# Reading a Two-Helix Grip on a DUF1643 Domain Protein

## The chemical problem

The target is a DUF1643 domain-containing protein from an unclassified Rhodanobacter. The site poses a mixed problem. One target helix offers a greasy stretch, Trp102, Ala105 and Leu106, with the charged residues Glu101 and Arg109 close by. Beside it lie strands carrying Ile15, Glu29 and Tyr37, and loops that include Ile11, Leu32 and Phe98. A binder must cover the greasy parts while answering the charges.

The binder is a 73-residue miniprotein that meets this surface mainly with its helices 2 and 3. Every structure and every binding effect described here is a computer prediction, not a laboratory measurement.

Target sequence: MMSISPIDPSIRATIFSPDRMYRYALWREVDLLDSRYVLFICLNPSTAGELEDDPSVRRMVDFAKRWGFGALCVANLFAYCSTDPDVMKRAADPVGTFNDEWLVALASRASLVVAAWGKEGSHLSRADQVTELIPNLHCLVRNLDGSPRHPLYVRATTLPSPYP

Starting binder sequence: MSEELREFLRQFLSDLAKGVDSNAELFDIVVDAAEAFREEVRKTYSNPEERIEAMELFMDAAQRAFRELEERR

Predicted starting complex, target first:
């Protein structure tokens, strides 16, 4: 009998393009009775899918729990799925046709929106484009170049602050 | 969890998707519907596993609804 991970969220949803090459949103319920959610905007989706969370998603779920939200939503500057950012950068369309529409929709209903895409968010000016598109962004920590640091590299007790 | 609930949610959310033209419009409606459904789940079920199953059915139906909208566009 397989053991259940003690920190895995129990309810999951993922929005993919029909060919599943793009992931527009990943959703994890944290408290079924609380409708408020935090949106993290990262660089691009990796292998985290419908059944198993990677370490990045697990860390963001922990932030959502610590901050008292009922759910975590993850979206990205580039919706193209790849574990290697260099592969994503070489894709013909790394952003994805519906990504900006999803970013706006998800951000408009979120209680908090956290930019977390790192320095590679400068690729194709995406960080700037999304910063203009989404008001009231926050971040956890700024890297030396001013980019918003990925949650894996931030202390669990960190609180969000306005970004830029 | 009953097949009746699954089919009701599937049809309900599919009908919502047919009435809108954008992901943003559908998402707003789905968020409101999810909140209403969450309240019903709380009242109807005391068993956490049944609550999880019911919300999974809702989320599955919602994902399908977004897919239907995307395929129509």
């Amino acid at each position: 009998m397989m053991s259940i991970s003690p920190i895995d969220p129990s309810i999951r949803a993922t929005i993919f393009s029909p060919d599943r090459m793009y992931r527009y949103a990943l959703w994890r319920e944290v408290d079924l009775l609380d409708s408020r959610y935090v949106l993290f905007i990262c660089l691009n989706p990796s292998t985290a899918g419908e059944l198993e969370d990677d370490p990045s998603v697990r860390r963001m779920v922990d932030f959502a729990k610590r901050w008292g939200f009922g759910a975590l939503c993850v979206a990205n500057l580039f919706a193209y799925c790849s574990t290697d950012p260099d592969v994503m950068k070489r894709a013909a369309d790394p952003v994805g046709t519906f990504n900006d529409e999803w970013l706006v929709a998800l951000a408009s209903r979120a209680s908090l929106v956290v930019a977390a895409w790192g320095k590679e968010g400068s690729h194709l000016s995406r960080a700037d484009q999304v910063t203009e598109l989404i008001p009231n962004l926050h971040c956890l920590v700024r890297n030396l170049d001013g980019s918003p640091r990925h949650p894996l590299y931030v202390r669990a007790t960190t609180l969000p602050s306005p970004y830029p | 969890m009953s097949e009746e609930l699954r089919e009701f949610l599937r049809q309900f959310l599919s009908d919502l998707a047919k009435g809108v033209d954008s992901n943003a419009e559908l998402f707003d409606i789905v968020v409101d519907a999810a909140e209403a459904f969450r309240e019903e789940v709380r009242k109807t079920y005391s068993n956490p596993e049944e609550r999880i199953e019911a919300m999974e059915l809702f989320m599955d139906a919602a994902q399908r609804a977004f897919r239907e909208l995307e395929e129509r566009r």

## Helix 2 across the target's helix and strands

Round 1. Predict the direction in which arginine in place of Asn23 shifts affinity for the target.

Prediction: Sharply downward; affinity likely drops, and the starting design remains the best design so far. Asn23, on the binder's helix 2, hydrogen-bonds to the target's Glu101 through its own backbone and rests against Glu101 and Trp102. With arginine the model settles on no trustworthy placement, so the new contacts cannot be read. A likely reason is that a long, charged side chain is a poor neighbor for the target's Trp102.

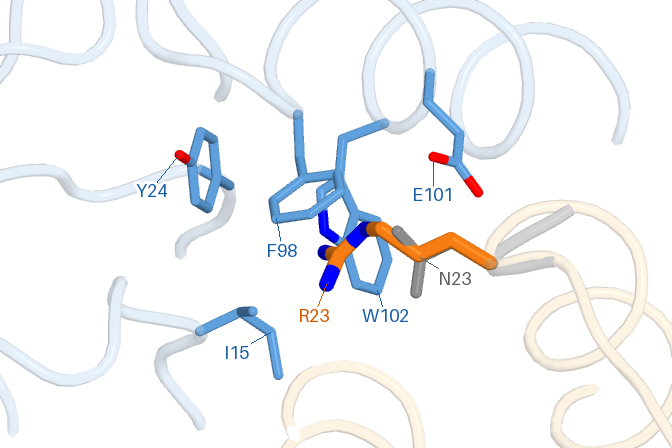
Arginine in place of Asn23 (orange, old side chain gray), laid onto the earlier design's pose, with the target's Ile15, Tyr24, Phe98, Glu101 and Trp102 in blue. Here and below, any dashes link polar atoms that lie close in one sampled model; a bond that most other predictions lack is treated as absent in the text.

Round 2. If methionine in place of Phe27 were the only difference from the best design so far, would binding remain the same?

Prediction: No, it would decrease, and by a large margin; the mutation is dropped. Phe27 lies at the heart of the helix 2 contact, touching the target's Tyr37, Trp102, Ala105, Leu106 and Arg109. The methionine version has no reliable modelled pose. Methionine is also greasy, so greasiness alone may not be enough here; the loss of the flat aromatic ring is the likelier cost.

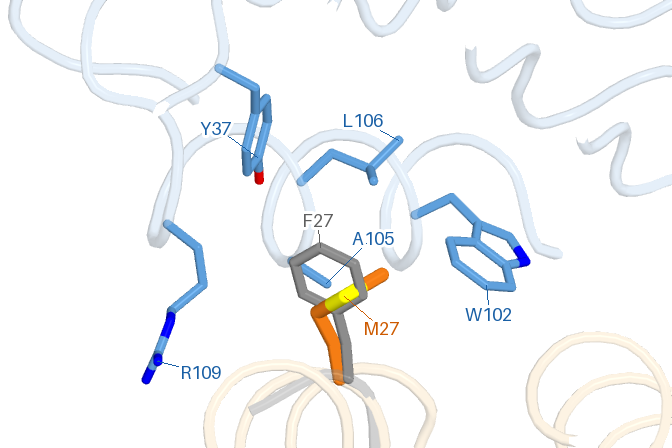
Methionine in place of Phe27, with the target's Tyr37, Trp102, Ala105, Leu106 and Arg109.

Round 3. Tell me whether isoleucine in place of Arg38 affects how the binder binds the target.

Prediction: It seems to: binding weakens greatly, and Arg38 stays. This helix 2 arginine forms a salt bridge with the target's Glu29, and its side chain hydrogen-bonds to the backbone of the target's Leu32. Isoleucine can do neither, and its variant yields no dependable pose. The probable reason is that Glu29 loses its positively charged partner.

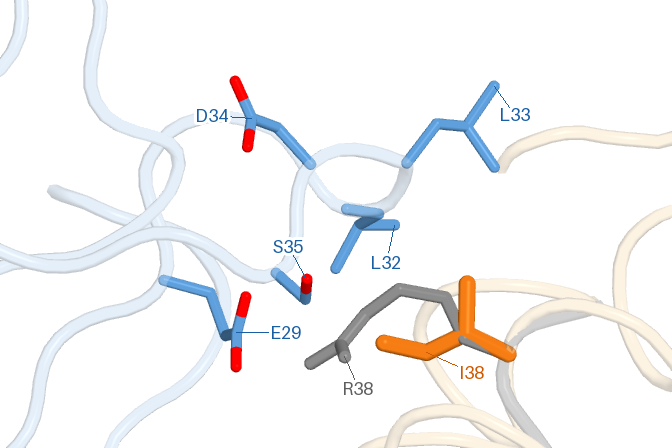
Isoleucine in place of Arg38, laid onto the earlier design's pose, with the target's Glu29, Leu32, Leu33, Asp34 and Ser35.

## The loop before helix 2, then both helices

Round 4. Predict the direction in which serine in place of Val20 shifts affinity for the target.

Prediction: Upward; affinity likely rises, and the serine version becomes the best design so far. Residue 20 sits in the loop leading into helix 2 and has no steady contact with the target before or after the change. The one difference at the interface is elsewhere: the binder's Met59 now also rests on the target's Ile11. The contacts do not explain how a change at residue 20 would bring that about.

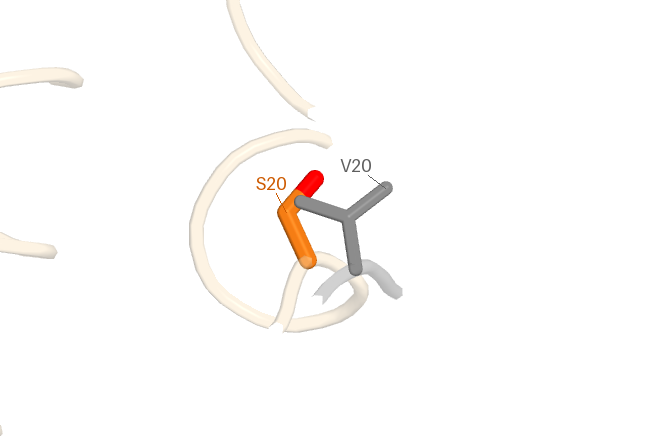
Serine in place of Val20, where no target residue is close enough to be drawn.

Round 5. If isoleucine in place of Glu35 and glutamate in place of Gln63 were the only differences from the best design so far, would binding remain the same?

Prediction: No, it would decrease, again by a large margin, and neither mutation is kept. Glu35, on helix 2, hydrogen-bonds to the target's Ser35. Gln63, on helix 3, lies against the target's Ala13, and its side chain hydrogen-bonds to the backbone of Thr14. No credible pose comes back for the pair. The added negative charge at residue 63 may be part of the trouble, but with two changes made together the blame cannot be assigned.

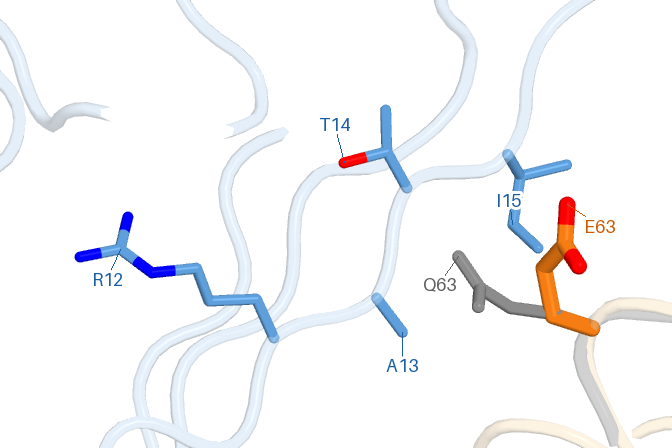
Glutamate in place of Gln63, laid onto the earlier design's pose, with the target's Arg12, Ala13, Thr14 and Ile15.

Round 6. Tell me whether leucine in place of Asn23, together with glutamine in place of Arg51, affects how the binder binds the target.

Prediction: It seems to: binding weakens, and the pair is set aside. Leu23 keeps what Asn23 had, the backbone hydrogen bond to the target's Glu101 and the packing on Glu101 and Trp102. Gln51, on helix 3, settles against the target's Leu33, which Arg51 only grazed. The losses lie elsewhere: Arg38 gives up its salt bridge with Glu29, Ile52 leaves Ile11, and Met59 leaves Trp27. The lost charge pairing is a plausible cause, though which mutation disturbs it is unknown.

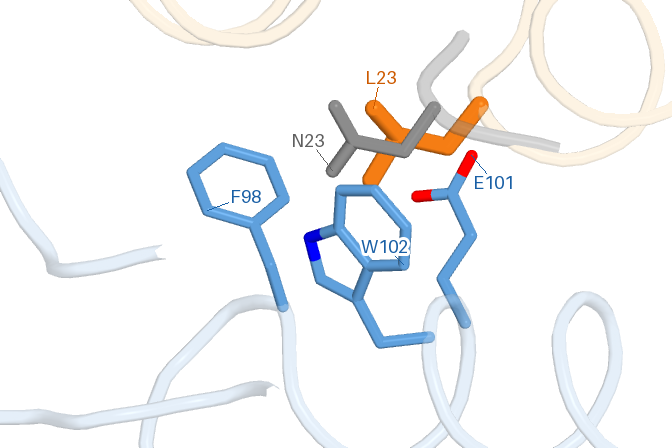
Leucine in place of Asn23, with the target's Phe98, Glu101 and Trp102.

## Around Arg109, and the start of helix 3

Round 7. Predict the direction in which lysine in place of Val31 shifts affinity for the target.

Prediction: Steeply downward; affinity likely drops, so Val31 remains. Val31, on helix 2, packs against the target's Arg109. Lysine still touches Arg109 and even adds a side-chain hydrogen bond to the backbone of the target's Ser35, while Ile52 loses its contact with Ile11. The new hydrogen bond does not rescue the design, probably because lysine sets one positive charge beside another.

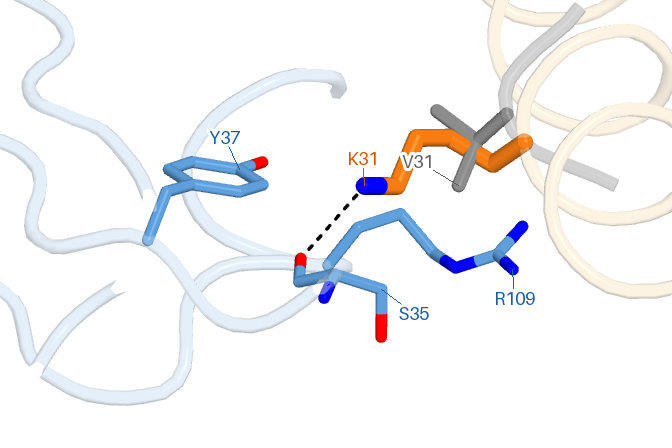
Lysine in place of Val31, with the target's Ser35, Tyr37 and Arg109.

Round 8. If phenylalanine in place of Pro48 were the only difference from the best design so far, would binding remain the same?

Prediction: No, it would decrease, and heavily; the proline stays. Pro48 sits near the start of helix 3 and makes no steady contact with the target, so no lost contact accounts for the result. The phenylalanine version has no pose worth trusting. Proline is often at home in the first turn of a helix, so the damage may be to the binder's own shape, but that is only a guess.

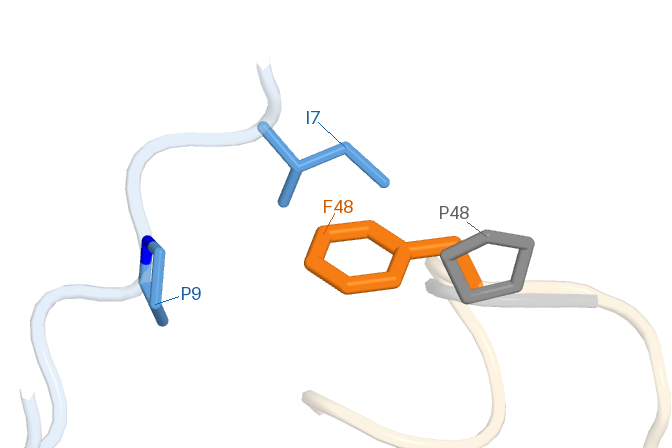
Phenylalanine in place of Pro48, laid onto the earlier design's pose, with the target's Ile7 and Pro9.

Round 9. Tell me whether valine in place of Phe27, together with arginine in place of Glu35, affects how the binder binds the target.

Prediction: It seems to: binding weakens, and both mutations are discarded. Val27 reaches only the target's Glu101 and Trp102, having lost Tyr37, Ala105, Leu106 and Arg109. Arg35 finds no steady partner in place of the hydrogen bond to Ser35. The whole binder shifts, and Asn23 trades Glu101 and Trp102 for Phe98. Valine is probably too small to fill the space of a phenylalanine ring, though arginine's share in the loss is not separated.

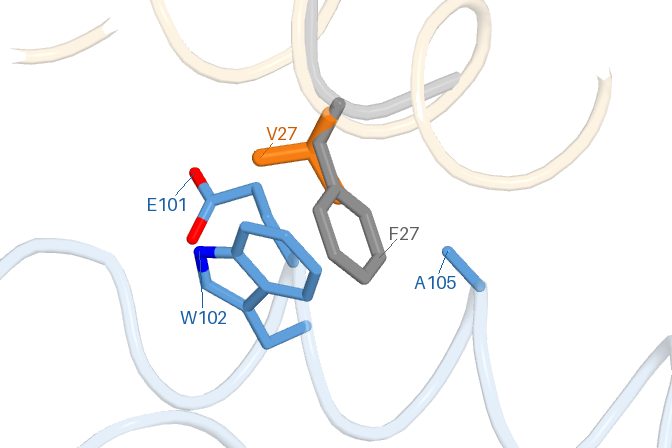
Valine in place of Phe27, with the old binder laid onto the new pose and the target's Glu101, Trp102 and Ala105.

## Residue 23 and the middle of helix 3

Round 10. Predict the direction in which valine in place of Asn23 shifts affinity for the target.

Prediction: Upward; affinity likely rises, and Val23 joins the best design so far. It keeps the backbone hydrogen bond to the target's Glu101 and the packing on Glu101 and Trp102. Farther off, Arg67 gains a salt bridge with the target's Glu50, and Glu70 exchanges Pro18 and Phe98 for Tyr24 and a hydrogen bond to Trp102. Phe27 loses its touch on Trp102. A compact, greasy side chain likely suits the space beside Trp102 better than a polar one.

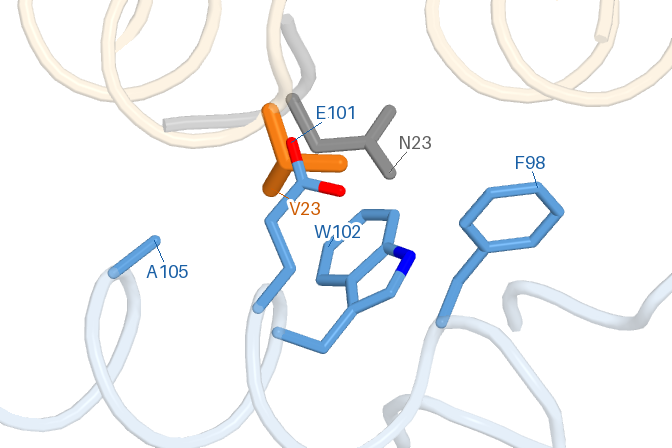
Valine in place of Asn23, with the target's Phe98, Glu101, Trp102 and Ala105.

Round 11. If glutamine in place of Glu56 were the only difference from the best design so far, would binding remain the same?

Prediction: No, it would increase, and Gln56 is carried forward. Glu56, on helix 3, merely packs on the target's Ile11; Gln56 instead uses its side chain to hydrogen-bond to the backbone of Arg12. Glu70 gains Ser17, Pro18 and Phe98, while Arg38 loses its hydrogen bond to the Leu32 backbone and Arg67 its salt bridge with Glu50. A neutral side chain of similar length seems to fit this spot better than a negative one.

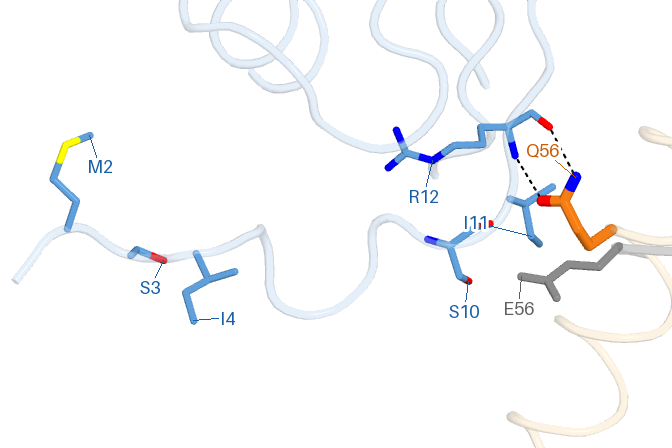
Glutamine in place of Glu56, with the target's Met2, Ser3, Ile4, Ser10, Ile11 and Arg12.

## Charges and rings on both helices

Round 12. Tell me whether leucine in place of Glu35, together with lysine in place of Arg38, affects how the binder binds the target.

Prediction: It doesn't appear to; the outcome is about level, and the best design so far is unchanged. Leu35 packs on the target's Ser35, which Glu35 scarcely met in this pose. Lys38 keeps the salt bridge with Glu29 but gives up packing on Leu32. The likely reason for so little change is that residue 38 remains positively charged.

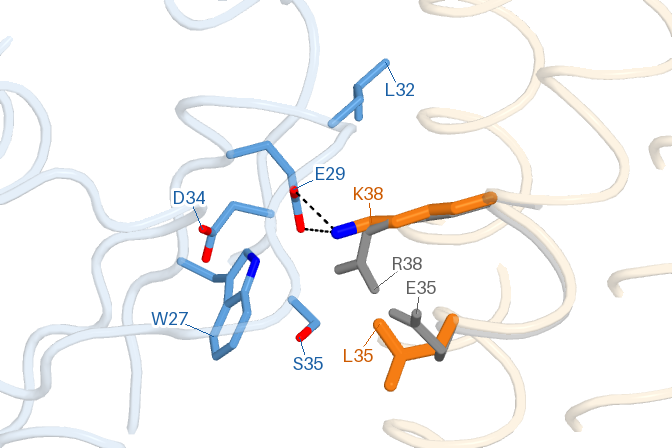
Lysine in place of Arg38 and leucine in place of Glu35, with the target's Trp27, Glu29, Leu32, Asp34 and Ser35.

Round 13. Predict the direction in which glutamine in place of Asp32, together with glutamine in place of Phe66, shifts affinity for the target.

Prediction: Far downward; affinity likely drops, and both original residues stay. Asp32, on helix 2, has a salt bridge with the target's Arg109, which Gln32 hardly meets. On helix 3, Gln66 still touches Trp102 but loses Ile15. Phe27 also leaves Tyr37, and Asp28 loses its backbone hydrogen bond to Arg109. One mutation removes a charge and the other a greasy ring; either could be costly, and the round cannot say which matters more.

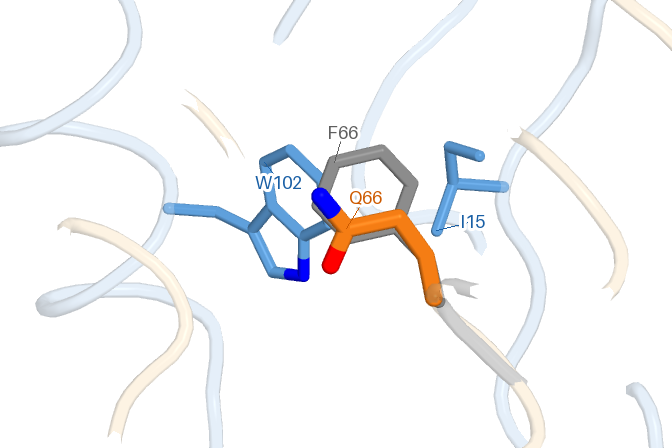
Glutamine in place of Phe66, with the target's Ile15 and Trp102.

Round 14. If phenylalanine in place of Val31 and tryptophan in place of Leu69 were the only differences from the best design so far, would binding remain the same?

Prediction: No, it would increase, and both mutations are adopted. Phe31 keeps Arg109 and adds the target's Tyr37. Trp69, on helix 3, packs on Phe98, where Leu69 had no steady contact. Phe27 regains Trp102 but leaves Tyr37, and the backbone hydrogen bonds from Val23 to Glu101 and from Asp28 to Arg109 disappear. The larger aromatic surfaces plausibly outweigh those losses, with the credit shared between the two.

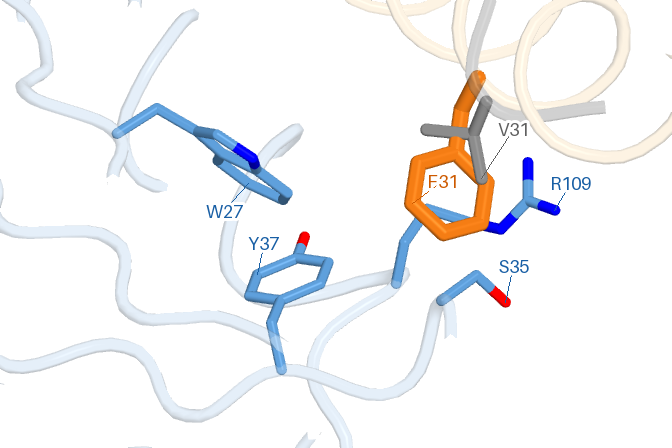
Phenylalanine in place of Val31, with the target's Trp27, Ser35, Tyr37 and Arg109.

Round 15. Tell me whether valine in place of Gln63 affects how the binder binds the target.

Prediction: It doesn't appear to, so Gln63 is retained. Val63 still packs on the target's Ala13 and Thr14 but cannot make the side-chain hydrogen bond to the Thr14 backbone. Arg38 also loses its packing on Ser35. Valine's greasy contact may roughly make up for the missing hydrogen bond.

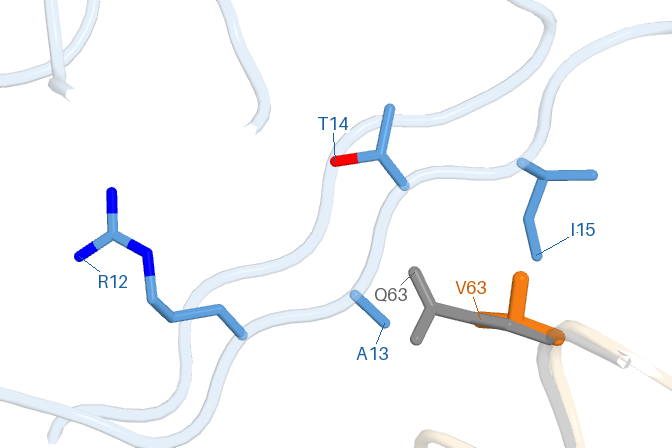
Valine in place of Gln63, with the target's Arg12, Ala13, Thr14 and Ile15.

Round 16. Predict the direction in which tyrosine in place of Phe27, together with histidine in place of Met55, shifts affinity for the target.

Prediction: Neither direction; affinity likely unchanged, and the pair is not carried forward. Tyr27 keeps the packing on Trp102, Ala105, Leu106 and Arg109 and adds a hydrogen bond to the target's Tyr37. His55, on helix 3, holds Ile11 and Leu32 and also touches Glu29. Keeping an aromatic ring at residue 27 probably preserves most of what matters there.

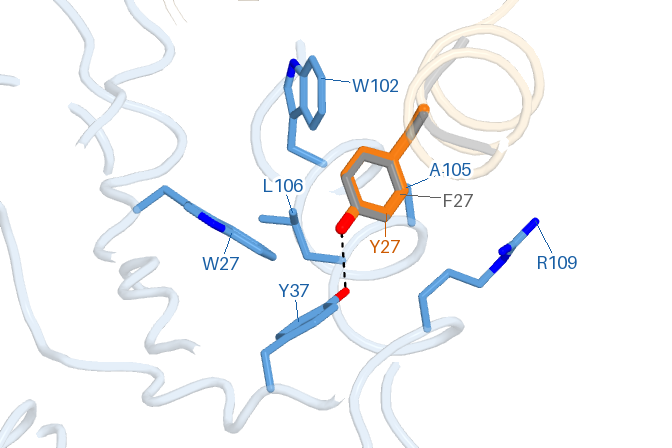
Tyrosine in place of Phe27, with the target's Trp27, Tyr37, Trp102, Ala105, Leu106 and Arg109.

## What this target wants from a binder

The overall best is the design from round 14, with Ser20, Val23, Phe31, Gln56 and Trp69. It is predicted to bind far better than the starting design.

Final binder sequence: MSEELREFLRQFLSDLAKGSDSVAELFDIVFDAAEAFREEVRKTYSNPEERIEAMQLFMDAAQRAFREWEERR

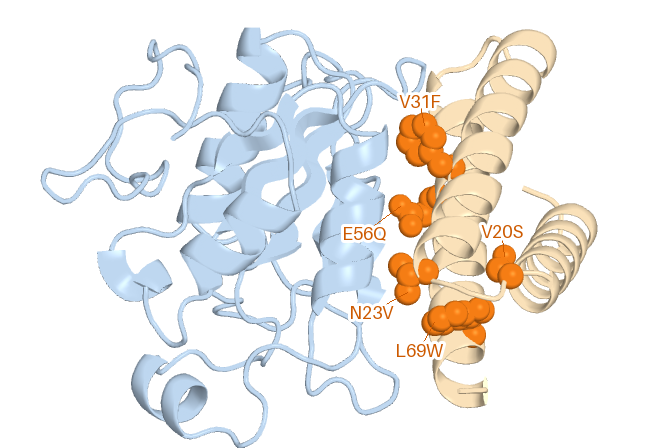
The whole final complex, target pale blue and binder pale orange, with the side chains that differ from the start shown as orange spheres.

The predictions favor an aromatic ring at binder residue 27, over the target's Trp102, Ala105 and Leu106: phenylalanine serves, tyrosine holds level alongside a second change, and methionine fails. Residue 23 favors compact, greasy valine over asparagine, and arginine there is best avoided. Leucine was tried only with another mutation, so it stays open.

Charge needs matching. Residue 38 should stay positive to face the target's Glu29. Asp28 and Asp32 both pair with Arg109 in the final model, although residue 28 was never varied and residue 32 only alongside residue 66. Lysine at residue 31, next to Arg109, is to be avoided; phenylalanine looks promising there, as does tryptophan at residue 69 against Phe98, but those two were tested only together.

On helix 3, residue 56 favors neutral glutamine over glutamate. Residue 63 accepts glutamine or valine, while glutamate there remains suspect rather than proven harmful. Phe66 is worth keeping for its contacts with Ile15 and Trp102, with the same doubt as Asp32. Lastly, contacts are not everything: Pro48 is best left alone and serine is favored at residue 20, though neither residue steadily touches the target.